The target is a bacterial gamma-butyrobetaine hydroxylase-like N-terminal domain-containing protein.

Target sequence: MDPTPVEIRRVEDRELHITWTDGHQSILPNKYLRAHCACAMCVNELTGERVLNPRSIPEDVRAVEISLVGRYAVQIRWSDGHSTGIYPFERLRALCPCDACQKR

Starting nanobody, numbered sequentially rather than by an antibody scheme: QVQLVESGGGLVQAGGSLRLSCAASGRSISNYNMAWFRQAPGKEREFVAAVDWGGRTYYADSVKGRFTISRDNAKNTVFLQMNSLKPEDTAVYYCAAAEALGGGLVFFDLGYWGQGTQVTVSS

The predicted pose of the binder on its target:
């Protein structure tokens, strides 16, 4: 059973806090999440290589708008003007930087 | 616009039971995902239980088997039956609602929240 978000909060214009149906909480810094955008402007769709220069992302980037895409993803419009970022819930969970989620 | 009012909190001894109610007004909850969260002093708010608009239920691991969420759309009310209460369950309990506009169970920082009801579990 894949957990889904129950709540997504923007905290202090610095990070997103996601509470999941299994009770887990993810803390996703804005710049980290912005750097992991998988849209065609950020990632070469043929090779999978990241074309986004992470140094081009402002340190103070923030999520201006967050909306649902179907039952499977969120779309985030970023303050640096980038609005094509779609993050499937599975990907958001995989991106959680805590030790438990990143163990191998 | 939805207004939510929680009730049923109080003081109870460990091992006891309480039933919380969340009365909604302004709009029918039949198209809303409904949830309970709780917050103990000095701690971050945590998820307790949810019921989506189709009736599917979800529980945090810490309450699974002890708490039951239910909804009565005809009464525009959501309930949380809390059994086998422990001192660790002491918190302010909040009811929350989010429109089920074709999506999953998600409450953004602009969702609807009640004022909360205090539950205190003594040993």
């Amino acid at each position: 059973m894949d957990p889904t978000p129950v709540e997504i909060r923007r905290v202090e214009d610095r990070e997103l806090h996601i509470t999941w149906t299994d009770g887990h909480q993810s803390i996703l810094p804005n710049k980290y999440l912005r750097a992991h955008c998988a849209c065609a402007m950020c990632v070469n769709e043929l090779t999978g290589e990241r074309v986004l220069n992470p140094r081009s992302i402002p340190e103070d980037v923030r999520a201006v708008e967050i909306s649902l895409v179907g039952r499977y993803a969120v779309q985030i419009r970023w303050s640096d003007g980038h609005s094509t970022g779609i993050y499937p819930f599975e990907r958001l969970r995989a991106l959680c930087p805590c030790d438990a989620c990143q163990k191998r | 616009q939805v207004q939510l009012v929680e009730s049923g909190g109080g003081l109870v001894q460990a091992g006891g039971s309480l039933r919380l109610s969340c009365a909604a007004s302004g709009r029918s909850i039949s198209n809303y995902n409904m949830a309970w969260f709780r917050q103990a002093p000095g701690k971050e708010r945590e998820f307790v239980a949810a019921v989506d608009w189709g009736g599917r239920t979800y529980y945090a691991d810490s309450v699974k088997g002890r708490f039951t969420i239910s909804r009565d759309n005809a009464k525009n009310t959501v309930f949380l039956q809390m059994n086998s209460l422990k001192p660790e369950d002491t918190a302010v309990y909040y009811c929350a609602a989010a429109e089920a506009l074709g999506g999953g169970l998600v409450f953004f920082d602009l969702g609807y929240w009640g004022q909360g009801t205090q539950v205190t579990v003594s040993s």

All structures and outcomes here come from a structural model and, though plausible, have not been checked by experiment.

## Positions 53 and 108

What happens when the nanobody's Trp53 goes to Tyr in CDR2 and Phe108 to Met in CDR3? Neither has known contacts, since the model cannot place the starting design reliably. Computed binding goes down. The mutant is also unplaced, so no contacts explain why.

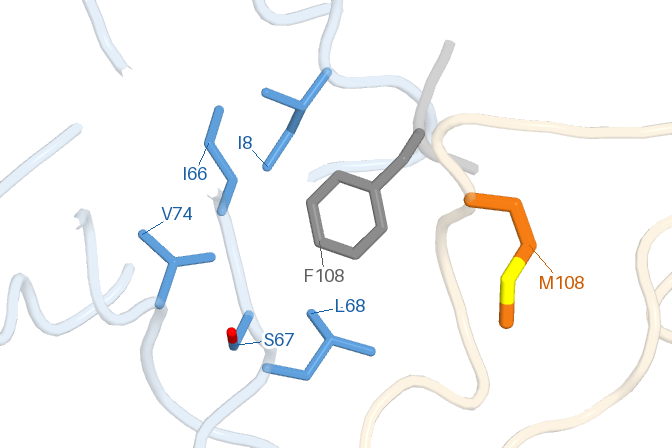
Phe108 to Met near the target's Ile8, Ile66 and Leu68, with the old side chain gray, the new orange and target residues blue. The close-ups each come from a single predicted structure, whose polar contacts are dashed; a bond that most other predictions lack is treated as absent in the text.

## Positions 107 and 109

Does the starting design gain from Phe107 to Tyr and Asp109 to Tyr, both in CDR3? By the score, this mutant is inferior. Its placement is still uncertain, and the start remains the incumbent, the best design so far.

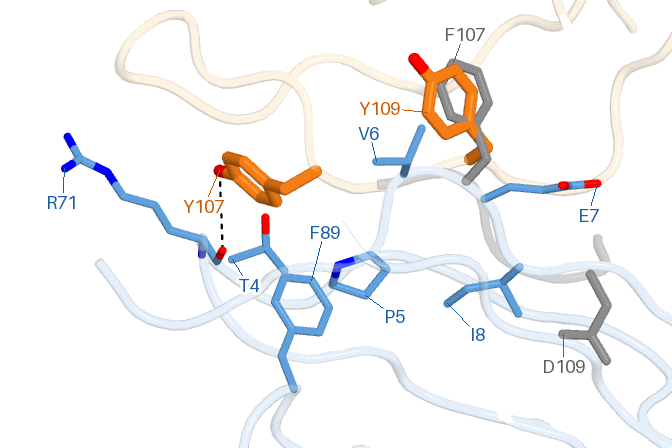
Phe107 to Tyr and Asp109 to Tyr near the target's Val6, Glu7 and Ile8, with the old binder laid onto the new pose.

## Positions 100 and 110

What about Ala100 to Gly and Leu110 to Asp, also in the unplaced CDR3? Computed binding goes up sharply, and both swaps enter the new incumbent. A pose emerges in which Asp110 forms a salt bridge with the target's Arg10, while Gly100 makes no lasting contact. The charge pair may anchor the loop, though this mutant cannot separate the two swaps.

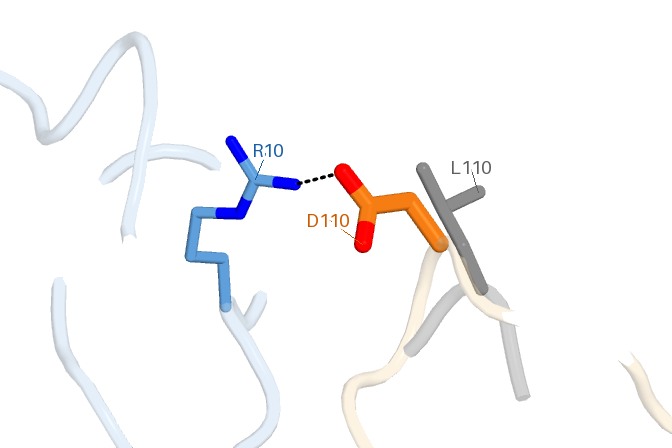
Leu110 to Asp beside the target's Arg10.

## Positions 106 and 108

How do Val106 to Ala and Phe108 to Trp fare? The valine rests against the target's Pro5, Ile8 and Leu68, and the phenylalanine against Ile8, Ile66, Ser67 and Leu68. The mutant is less likely to bind, by the model. The pose shifts: Ala106 makes a backbone hydrogen bond with the target's Ile8, while Trp108 bonds to the backbone of Val6 and lies against Glu7. The nanobody's Glu44 loses its salt bridge to the target's Arg9. Shrinking one side chain and enlarging the other probably spoils the hydrophobic fit.

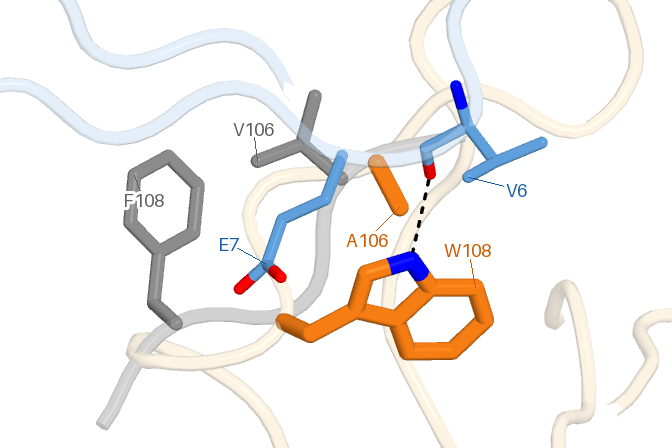
Val106 to Ala and Phe108 to Trp near the target's Val6 and Glu7, with the old binder laid onto the new pose.

## Position 104

Gly104 in CDR3 only grazes the target's Leu68, Gly70 and Arg71, so what does Gly104 to Gln do? Computed binding goes up, making this the incumbent. Glutamine lies along Leu68 and hydrogen-bonds to the backbone of Gly70 and Arg71. The nanobody's Leu101 and Gly102 now also reach Arg71, and its Val106 meets the target's Phe89. The long, amide-tipped side chain seems to span a gap and steady the loop.

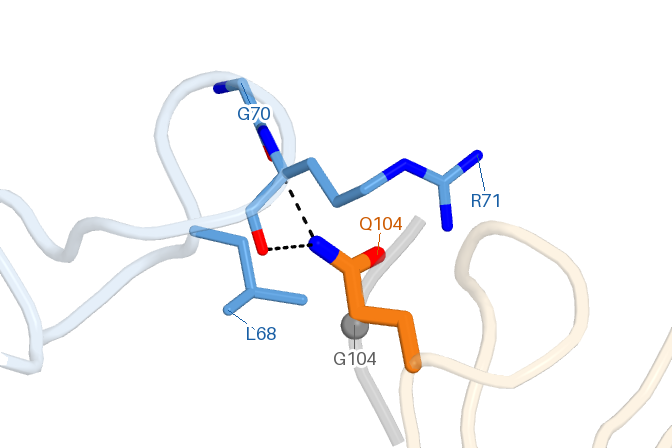
Gly104 to Gln with the target's Leu68, Gly70 and Arg71.

## Position 110

Can Asp110 to Tyr stand in for the salt bridge to the target's Arg10? The mutant is far inferior by the score. The model no longer finds a dependable pose, plausibly because a bulky neutral ring cannot supply the charge pairing.

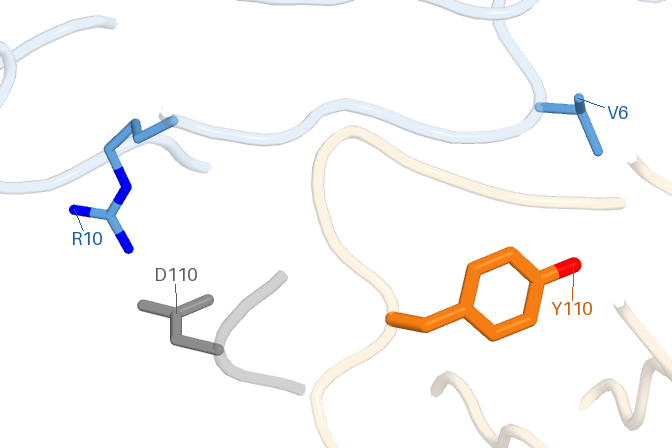
Asp110 to Tyr near the target's Val6 and Arg10, with the mutant laid onto the earlier pose.

## Positions 101 and 102

Leu101 leans on the target's Arg71, and Gly102 hydrogen-bonds to it through the backbone. What follows from Leu101 to Ala with Gly102 to Ala? Computed binding is about unchanged, and the incumbent stays. Ala101 just brushes Arg71 and Ala102 has no consistent partner, suggesting that these contacts contribute little.

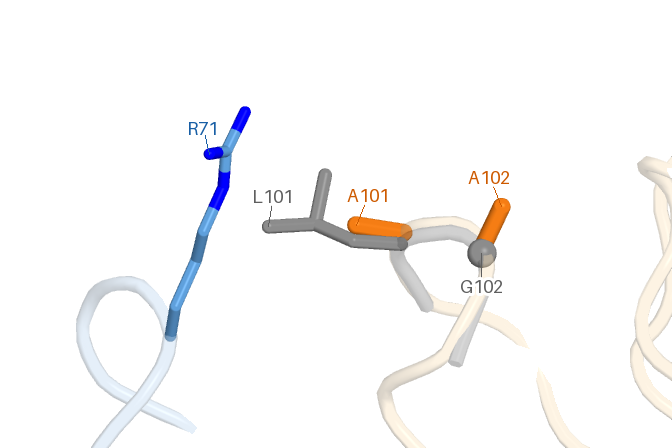
Leu101 to Ala and Gly102 to Ala beside the target's Arg71.

## Position 109

What does Asp109 to Gln do? The aspartate pairs backbones with the target's Ile8, sits against Arg9 and Arg10, and holds Arg10 by both a salt bridge and a hydrogen bond to its backbone. By the model, the mutant is far less likely to bind. It has no reliable pose, probably because the longer, neutral glutamine cannot reproduce that network.

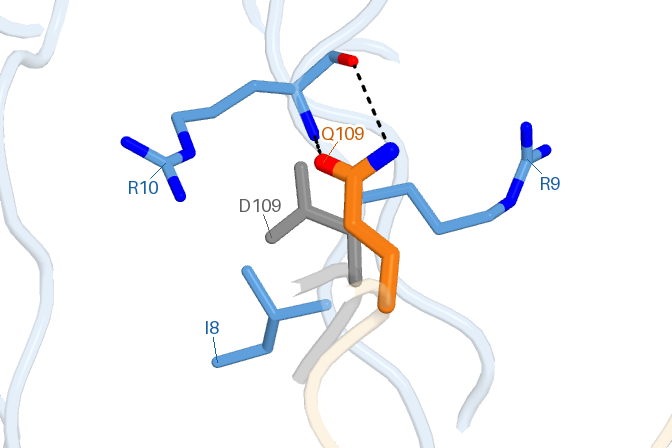
Asp109 to Gln with the target's Ile8, Arg9 and Arg10.

## Position 105

Leu105 in CDR3 hardly meets the target's Pro5 and Val6, so does Leu105 to Lys matter? Computed binding goes down steeply. Lysine makes the same faint contacts, which leaves the drop unexplained locally. Elsewhere, the nanobody's Leu101 and Gly102 release the target's Arg71 and Val106 leaves Phe89, so the loop's shape may be disturbed.

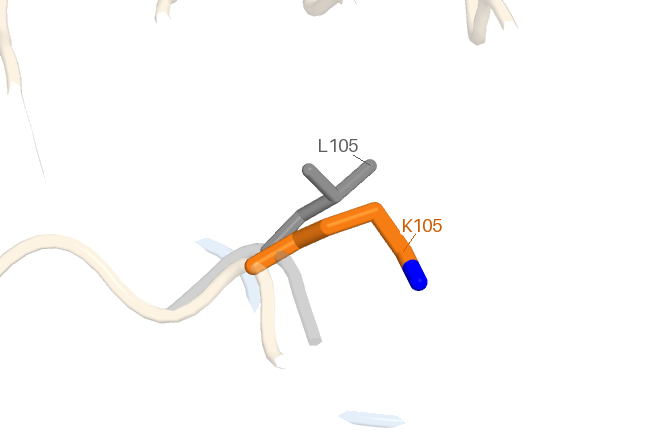
Leu105 to Lys, with no target residue near enough to draw.

## Positions 102 and 108

What comes of Gly102 to Asp with Phe108 to Asp? The glycine's backbone bonds to the target's Arg71, and the ring nestles among Ile8, Ile66, Ser67, Leu68 and Val74. The score rates this mutant far inferior. Asp102 keeps the backbone bond, but Asp108 finds no stable partner and the pose moves. A charge facing a hydrophobic patch is the likely culprit, although neither swap is tested alone.

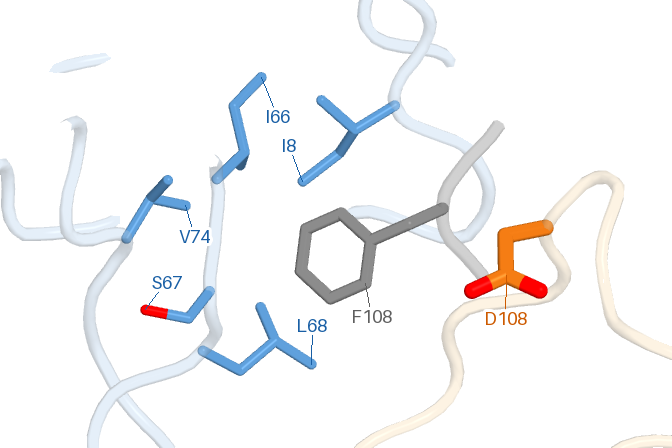
Phe108 to Asp with the target's Ile8, Ile66, Ser67, Leu68 and Val74.

## Proline at 108

Does Phe108 to Pro, which keeps the position nonpolar, suit that same patch? Computed binding goes down a long way, and the pose becomes uncertain. Proline is probably too small to fill the space, and its constrained backbone may distort the loop.

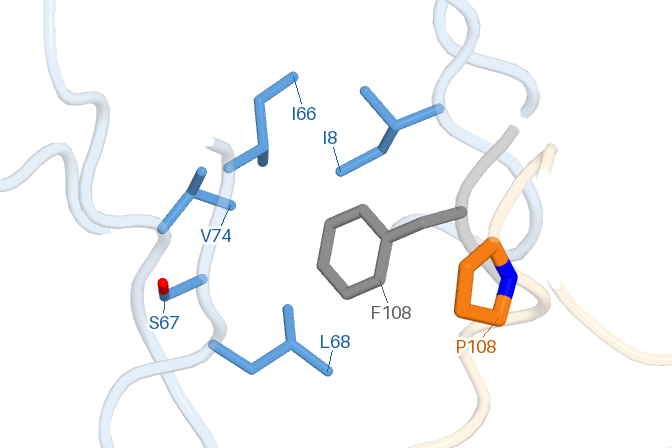
Phe108 to Pro with the target's Ile8, Ile66, Ser67, Leu68 and Val74.

## Tyrosine at 108

And Phe108 to Tyr, which adds one hydroxyl to the ring lying in that patch? The model finds this mutant much less likely to bind and cannot place it with confidence. The site may have neither room nor a hydrogen-bond partner for the hydroxyl.

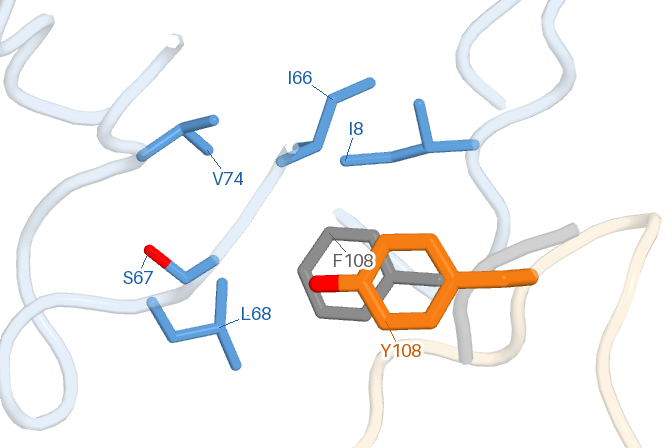
Phe108 to Tyr with the target's Ile8, Ile66, Ser67, Leu68 and Val74.

## Hydroxyls at 106 and 108

What about Val106 to Ser with Phe108 to Thr? Val106 touches the target's Pro5, Ile8, Leu68 and Phe89, next to the patch under Phe108. The result is greatly inferior by the score. No settled pose remains, presumably because two small polar side chains bury too little hydrophobic surface.

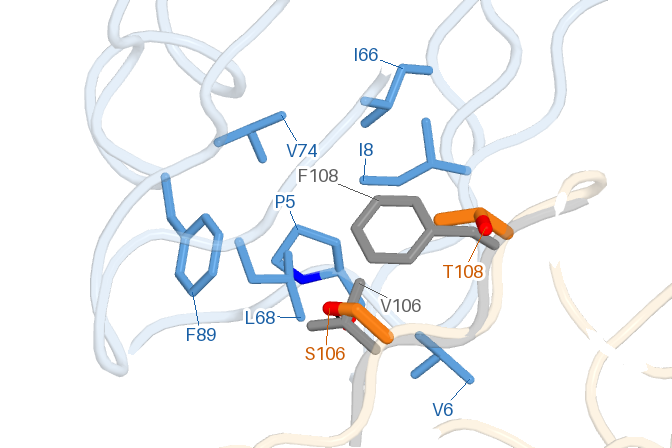
Val106 to Ser and Phe108 to Thr with the target's Pro5, Ile8, Ile66, Leu68 and Phe89.

## Serine at 109

Can Asp109 to Ser, short and polar, maintain the hold on the target's Ile8, Arg9 and Arg10? Computed binding goes down heavily, and the placement turns unreliable. Like glutamine, serine lacks the carboxylate that appears to secure Arg10.

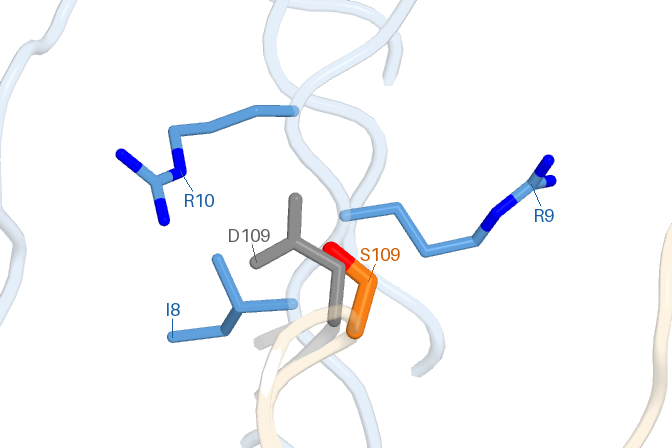
Asp109 to Ser with the target's Ile8, Arg9 and Arg10.

## Asparagine at 110

What if Asp110 to Asn keeps the shape of the residue paired with the target's Arg10 but removes its charge? This mutant is less likely to bind, by the model, though the loss is smaller than with tyrosine. Asn110 only skims Arg10, and the nanobody's Arg45 now sits near the target's like-charged Arg9. The negative charge itself seems to count.

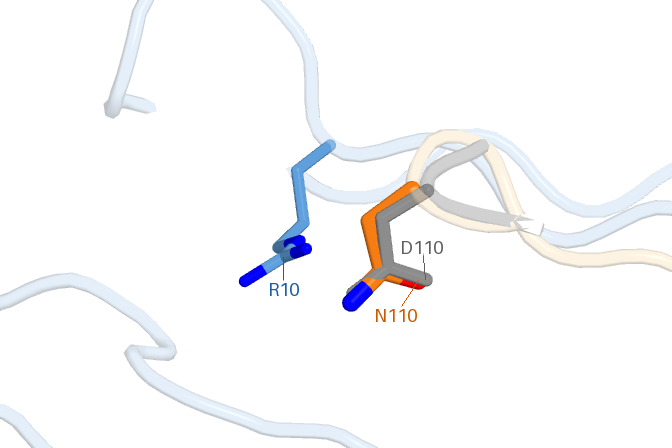
Asp110 to Asn beside the target's Arg10.

## Positions 109 and 110

Both aspartates form salt bridges with the target's Arg10, so how does Asp109 to Glu with Asp110 to Gly fare? Computed binding goes down markedly, with no trustworthy pose. One charge is gone and the other sits on a longer arm, and either could be responsible.

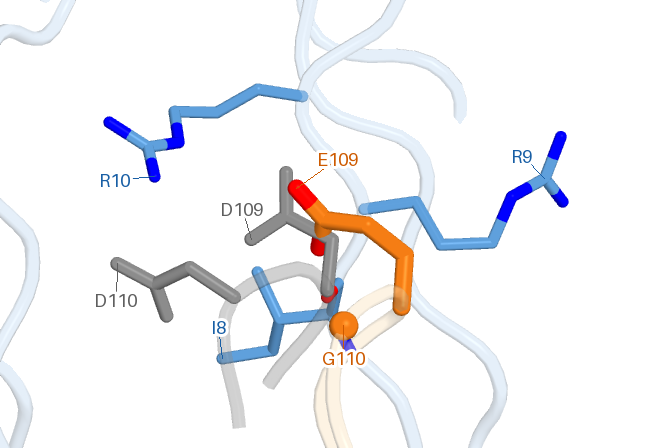
Asp109 to Glu and Asp110 to Gly with the target's Ile8, Arg9 and Arg10.

## Positions 106 and 107

What do Val106 to Met and Phe107 to Met do? Val106 fits against the target's Pro5, Ile8, Leu68 and Phe89, while Phe107 pairs backbones with Val6 and Ile8. By the score, the mutant is far inferior. In a different pose, Met106 takes over that backbone pairing and Met107 lies against the target's Ile66. The loop appears to have slipped by one residue, displacing the original fit.

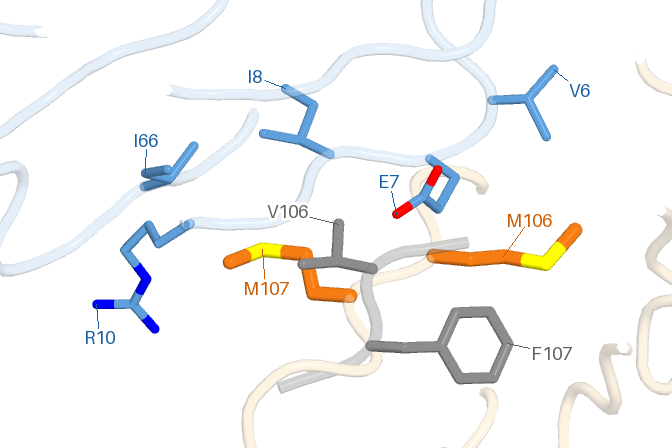
Val106 to Met and Phe107 to Met near the target's Val6, Ile8 and Ile66, with the old binder laid onto the new pose.

## The overall best design

The best design carries Ala100 to Gly, Gly104 to Gln and Leu110 to Asp. It is far superior to the start by the score, and its predicted interface is moderately confident.

Final sequence: QVQLVESGGGLVQAGGSLRLSCAASGRSISNYNMAWFRQAPGKEREFVAAVDWGGRTYYADSVKGRFTISRDNAKNTVFLQMNSLKPEDTAVYYCAAAEGLGGQLVFFDDGYWGQGTQVTVSS

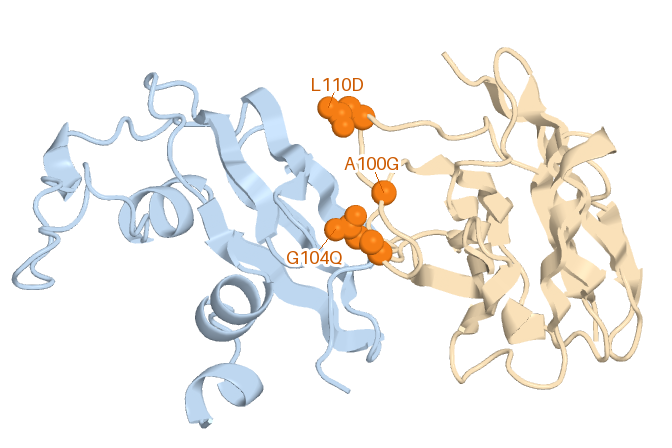
The final complex, with the target pale blue, the nanobody pale orange and side chains that differ from the start as orange spheres.

## What this target wants

The predictions favor a CDR3 that runs along the target's Val6 to Arg10 strand, paired through the backbones of Phe107 and Asp109. They favor phenylalanine at 108 against the target's Ile8, Ile66, Leu68 and Val74, with a compact hydrophobic Val106 beside it. Aspartates at 109 and 110 hold the target's Arg10, and Gln104 reaches the backbone of its Gly70 and Arg71. In the framework, Glu44 and Arg45 form salt bridges with the target's Arg9 and Glu7, respectively, though neither was varied.

Positions 101 and 102 tolerate alanine. The predictions argue against neutralizing either aspartate, putting lysine at 105, or replacing Phe108, even with tyrosine.